The target is a serine aminopeptidase S33 domain-containing protein from Burkholderia.

Target sequence: MAITVETLQFAARDGRPLTGSLHIPPVSNRRAVLINSALGTPRPRYDAFARFLAEAGFSVLSYDNRGIGGSRTSVGDADRVRLRQWGEADLPAALDCLAARLPEARQFAVGHATGGRLLGLAPNLGQLSGIVTIAAGTAYRGDARGLAGIRLALAGYVTVPLAGRLLSRVPGRLLLGAEADVPAGIARDWARGCRQAGGDLDAAGSASRAGFEAYRGPLLAYAIEDDPLAPSAAVSALHRQFIHAEVESRWIAPHPGHAPIGQAGYFREDNRGLWPSLAGWLAAC

Starting minibinder sequence: MRKFPGMSAEELFEAIIRRVKEIYPDEPELVENVRDNLEEGKNDLGPDDYILFLDLILDYFRGL

Computed backbone of the complex, before any changes:
Amino acid sequence: MAITVETLQFAARDGRPLTGSLHIPPVSNRRAVLINSALGTPRPRYDAFARFLAEAGFSVLSYDNRGIGGSRTSVGDADRVRLRQWGEADLPAALDCLAARLPEARQFAVGHATGGRLLGLAPNLGQLSGIVTIAAGTAYRGDARGLAGIRLALAGYVTVPLAGRLLSRVPGRLLLGAEADVPAGIARDWARGCRQAGGDLDAAGSASRAGFEAYRGPLLAYAIEDDPLAPSAAVSALHRQFIHAEVESRWIAPHPGHAPIGQAGYFREDNRGLWPSLAGWLAAC
Amino acid sequence: MRKFPGMSAEELFEAIIRRVKEIYPDEPELVENVRDNLEEGKNDLGPDDYILFLDLILDYFRGL
């Protein structure tokens, strides 16, 4: 009895083609999960986690936002791709795609870092039965602690704006460790969020906060102890914006003798010991 | 902590601009953008954070 993995394409709400992967369990638990990626993180990063959830009976959709991975076009992405489009056009379409494929399933989302922040922009977020966020805080320098705040200031005021003027795509290492390069428009929006109070969602120029206001269900927020970019204060600041959600916070510390977790490491296969607790929470919703 | 503990904020600022001009000699608009962003940082950060910010930036550009 094997998990089936289907590559699929669907249109963003403005018609932009997007690529996703659907992990289908042999026996469904009637729960469907959308993974909303961290900035510049192609969907294969989540394959081990998606397989784990599918072994537990969840159907799992991961996808690449416009300008990333399988959702890149040949030209023209640099200045035309904006962070708000990820939250207002790509994410809502991915949620609709999952719901259309699995109409009998209850819908959930797992948002990683920026992907957790972007949930607040999705007008159809209210259809979800539960949300988990991982390392999702504000990107604002003033919410980070110590040297992490100064590193966000370096990125937001200098290195990312400079790279965005010189390059059509900004290397992920300048975005504090993003896995892949990103379109310059995304990078500049992110950088603006580092500089302005209220995070990158306000800096993206979006007037819509539909997801923050629409979602009324349970929300599990994981704060990662060794993540200098999203300390518990930054996580709390973001999640206060879900004004109707039933927020539960959990704190994850690295095990002694294990590699650090950080902002990106929760989904690494050597950290798979952390995944049963998340799956259990989703199953109990 | 600071790489340049003997330099004032003004000295760091000028050293950064000088170094950016050295790296990108044909890009006056880029130099002006860096200058504007350093001034924005001056207005947005407290003085202790601002001098650490400038110290880190100078270290970054000298490493290029």

Nothing here has been measured: the structures and the effects on binding are all computed predictions.

The first variant changes binder aspartate 49 to phenylalanine, and its predicted affinity trails that of the starting design. Asp49, in helix 3, rests against target Ile150. An aromatic ring might seem a natural partner for isoleucine, but the variant has no reliable placement on the target, so its contacts cannot explain the loss. The starting design remains the current lead.

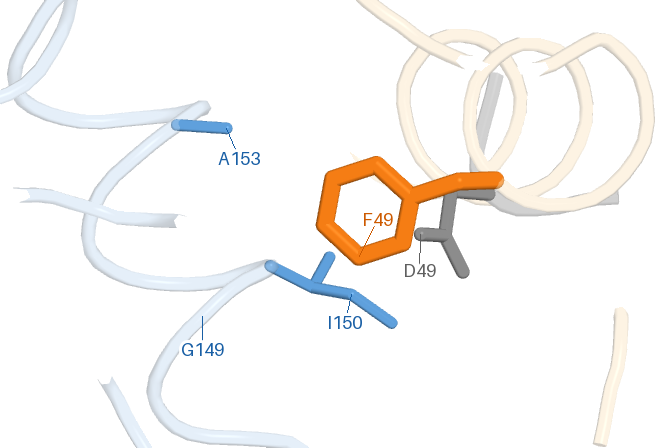
Aspartate 49 to phenylalanine, with the old side chain in gray, the new one in orange, and target Gly149, Ile150 and Ala153 in blue. In every panel, a dashed line is a polar contact in that particular model; the text goes by what most predictions agree on, which may be fewer bonds.

Changing phenylalanine 53 to asparagine in the binder greatly weakens predicted binding. The ring, in helix 3, lies against target Ala153, Leu154, Tyr157 and Val158. With asparagine no dependable complex emerges, probably because a small polar amide cannot cover this hydrophobic patch.

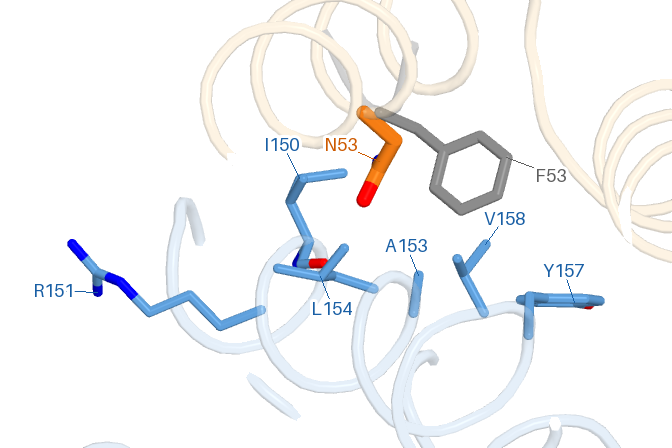
Phenylalanine 53 to asparagine, overlaid on the earlier pose, with target Ala153, Leu154, Tyr157 and Val158.

In this binder, changing asparagine 33 to phenylalanine boosts predicted binding. Asn33, in helix 2, touches only target Arg165. Phenylalanine keeps that contact and adds target Pro161 and Leu162, while binder Leu30 also reaches the arginine. The ring likely buries nonpolar surface that the amide leaves open. This variant becomes the current lead.

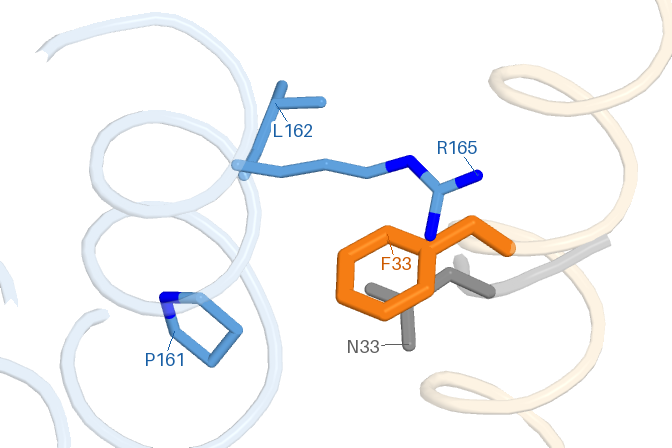
Asparagine 33 to phenylalanine, with target Pro161, Leu162 and Arg165.

Following the edit of binder aspartate 49 to tyrosine, modelled binding is sharply reduced. Aspartate sits against target Ile150, whereas the tyrosine variant cannot be placed with any certainty. Both aromatic replacements fare badly, suggesting that the site either lacks room for a ring or benefits from the carboxylate.

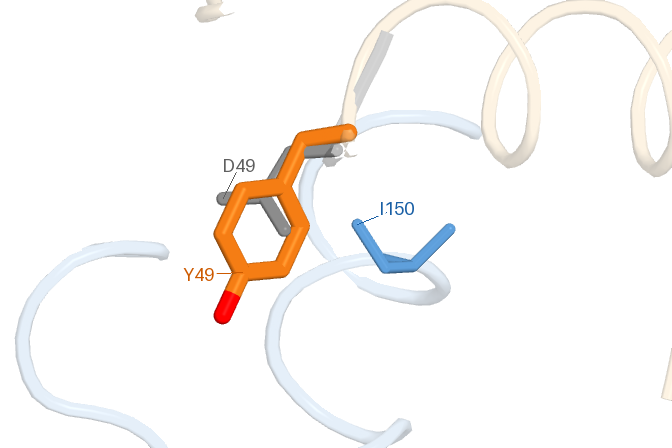
Aspartate 49 to tyrosine, beside target Ile150.

The predicted effect of changing binder aspartate 44 to isoleucine is strongly negative. At the end of helix 2, Asp44 lies against target Tyr157 and hydrogen-bonds to it, with a further backbone hydrogen bond to target Arg141. Isoleucine leaves the binding arrangement uncertain. Its side chain cannot hydrogen-bond, which plausibly undoes a polar anchor.

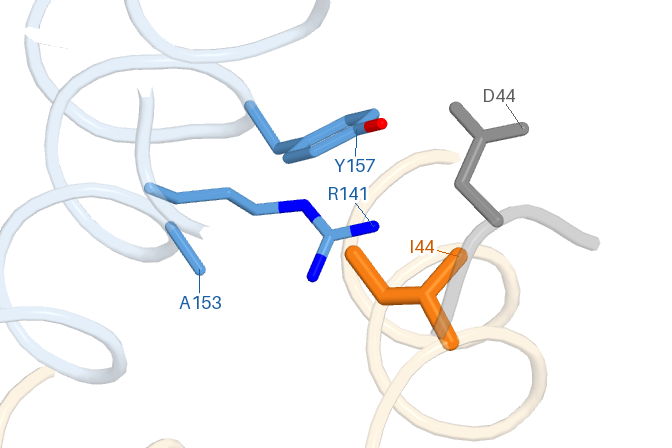
Aspartate 44 to isoleucine, with target Arg141, Ala153 and Tyr157.

Put simply, changing leucine 56 to glutamate is expected to make this binder stick more tightly. Leu56, in helix 3, contacts target Ile150 and Arg151. Glutamate retains only the first, and binder Leu30 loses touch with target Arg165, so the contacts do not explain the gain. A negative charge may suit a partly exposed site near arginine, although no salt bridge appears. Glu56 joins Phe33 in the current lead.

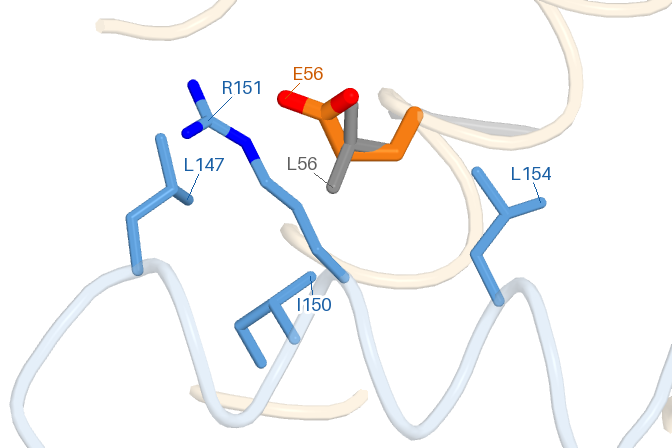
Leucine 56 to glutamate, with target Leu147, Ile150, Arg151 and Leu154.

The computed affinity conferred by changing binder aspartate 44 to glutamate falls far below that of the current lead. The hydrogen-bonded arrangement with target Arg141 and Tyr157 gives way to a poorly defined complex. Because glutamate keeps the charge and adds just a methylene group, the site appears to depend on precise reach.

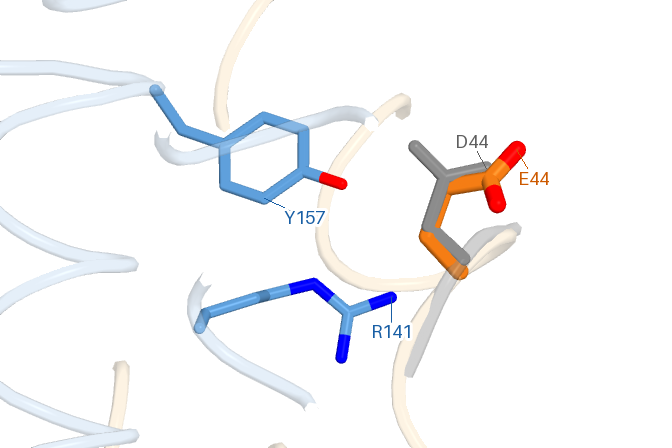
Aspartate 44 to glutamate, with target Arg141 and Tyr157.

Changing phenylalanine 53 to lysine in the binder severely weakens modelled binding. No trustworthy fit replaces the ring's contacts with target Ala153, Leu154, Tyr157 and Val158. Lysine offers more hydrocarbon than asparagine, but it has no broad flat face, and its charge is presumably costly to bury.

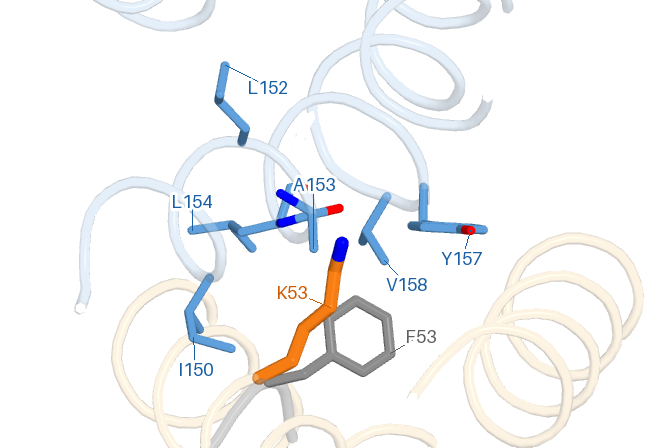
Phenylalanine 53 to lysine, overlaid on the earlier pose, with target Ala153, Leu154, Tyr157 and Val158.

In this binder, changing glycine 41 to alanine raises predicted affinity. Gly41, in helix 2, only grazes target Tyr157, whereas alanine settles against it. Binder Leu45 also gains contact with that tyrosine, though binder Asn37 stops packing against it. The methyl group probably fills a small gap and may also steady the helix. Ala41 is carried forward in the current lead.

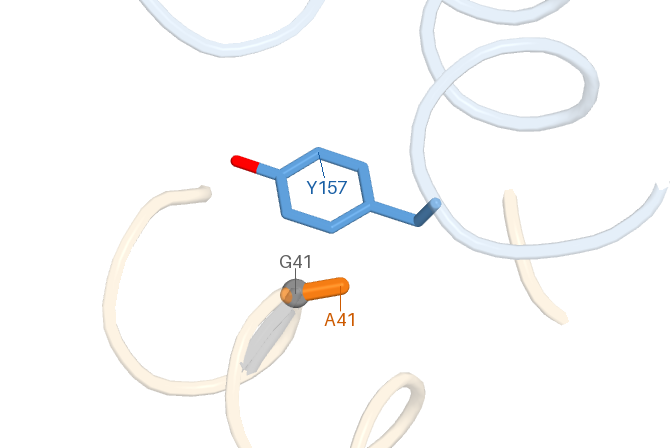
Glycine 41 to alanine, beside target Tyr157.

Following the edit of binder leucine 45 to tyrosine, computed binding is much reduced. From the loop after helix 2, Leu45 touches target Arg141 and Tyr157. The new ring keeps the arginine contact but trades target Tyr157 for Ala153. Meanwhile, binder Asp49 and Leu52 lose target Ile150, and binder Phe53 loses target Leu154, as though the larger residue pries helix 3 away.

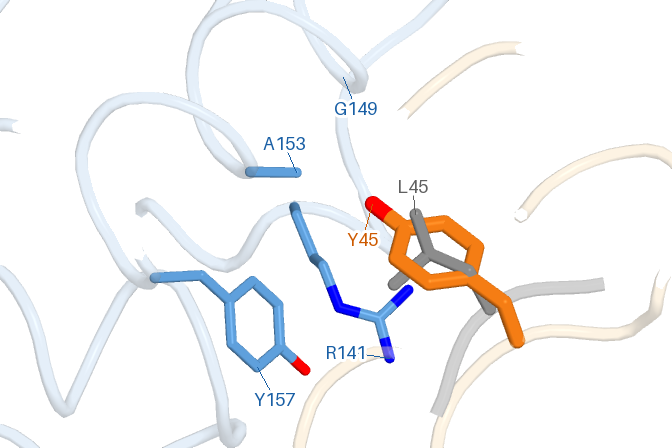
Leucine 45 to tyrosine, with target Arg141, Gly149, Ala153 and Tyr157.

The effect of changing binder aspartate 44 to tryptophan on predicted binding is heavily negative. The variant finds no convincing seat on the target, and the bulky indole is unlikely to preserve aspartate's hydrogen bonds with target Arg141 and Tyr157. Branched, longer acidic and aromatic replacements all point to a need for a short polar group.

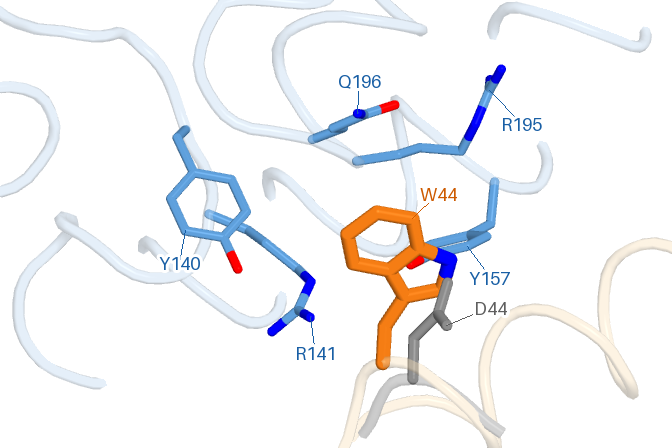
Aspartate 44 to tryptophan, overlaid on the earlier pose, with target Tyr140, Arg141, Tyr157 and Arg195.

In plain terms, changing alanine 41 to histidine is predicted to make this binder hold the target far less tightly. Alanine lies directly against target Tyr157, and with histidine the binder's position becomes unclear. A space that accepts a methyl group is probably too tight for an imidazole ring.

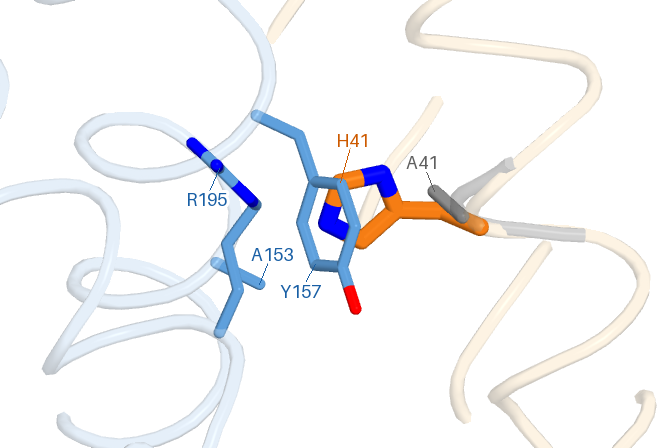
Alanine 41 to histidine, overlaid on the earlier pose, with target Ala153, Tyr157 and Arg195.

The affinity expected from changing binder alanine 41 to valine trails that of the current lead by a wide margin. Alanine's fit against target Tyr157 again yields to an unreliable complex. Even this modest enlargement seems to crowd the site, and valine's branching is also less favorable in a helix.

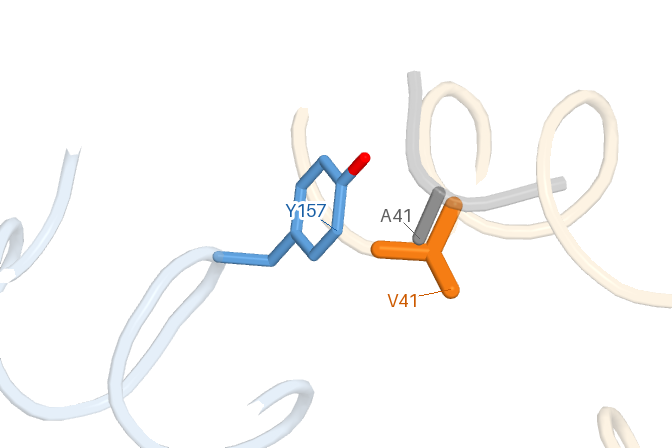
Alanine 41 to valine, beside target Tyr157.

Changing valine 34 to asparagine in the binder greatly lowers predicted affinity. Val34, in helix 2, merely brushes target Leu162, and asparagine makes similarly faint contact with target Val158 and Leu162. Elsewhere, binder Tyr60 parts from target Leu174. These shifts hardly account for so large a loss, and valine may matter chiefly by supporting the binder's own hydrophobic core.

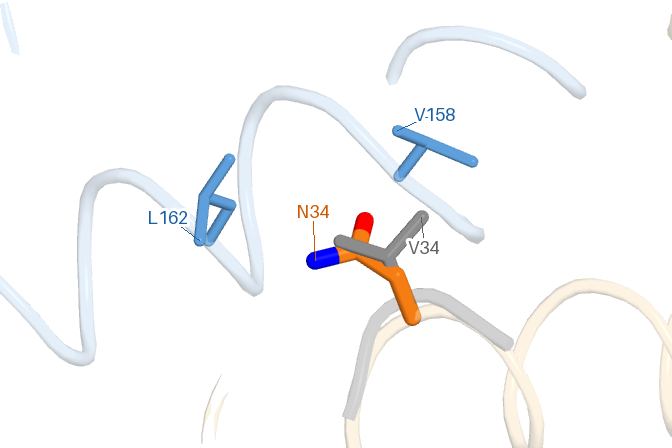
Valine 34 to asparagine, with target Val158 and Leu162.

In this binder, changing isoleucine 57 to alanine boosts modelled binding. Ile57, in helix 3, presses against target Leu154 and Val158, whereas alanine only skims the leucine. Reduced contact does not itself explain the gain, but the smaller residue may ease crowding or favor the helix. The edit is kept.

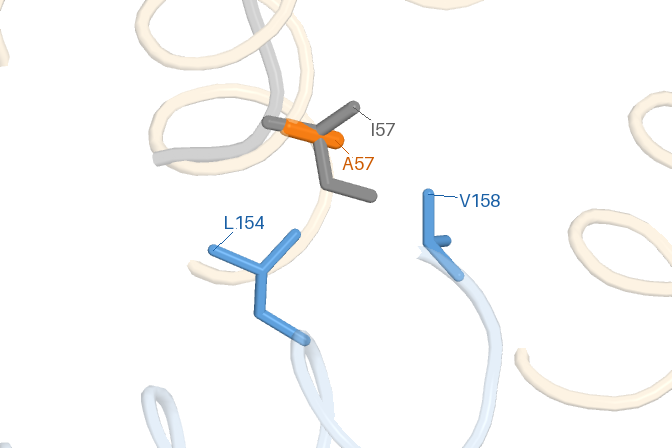
Isoleucine 57 to alanine, with target Leu154 and Val158.

The best design overall combines asparagine 33 to phenylalanine, glycine 41 to alanine, leucine 56 to glutamate and isoleucine 57 to alanine. It is predicted to bind far better than the starting design, and its interface is modelled with confidence.

Final sequence: MRKFPGMSAEELFEAIIRRVKEIYPDEPELVEFVRDNLEEAKNDLGPDDYILFLDEALDYFRGL

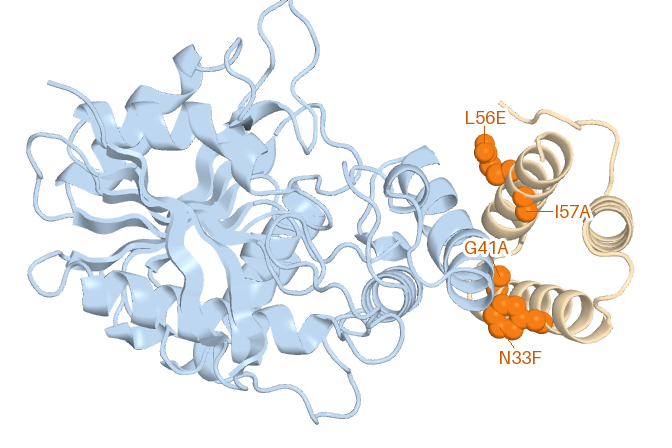
The final complex, with the target in pale blue, the binder in pale orange and the side chains that differ from the start as orange spheres.

The predictions favor a binder that covers the target's largely hydrophobic helical surface from Ile150 to Leu166 and fits closely around its Tyr157. Aromatic rings suit binder position 53, over the central patch, and position 33, beside target Pro161 and Arg165. Around target Tyr157, the preferred binder residues are a hydrogen-bonding aspartate at 44, alanine at 41 and leucine at 45, while binder Asn37 bonds to the tyrosine's backbone. Elsewhere in the binder, valine is favored at 34, aspartate at 49, glutamate at 56 and alanine at 57, for reasons the contacts leave less clear.

The same predictions argue against polar or charged replacements at binder position 53, a polar amide at 34, aromatic rings at 45 or 49, side chains larger than alanine at 41, and even a conservative change at 44. Added bulk appears to help only where this target leaves room for it.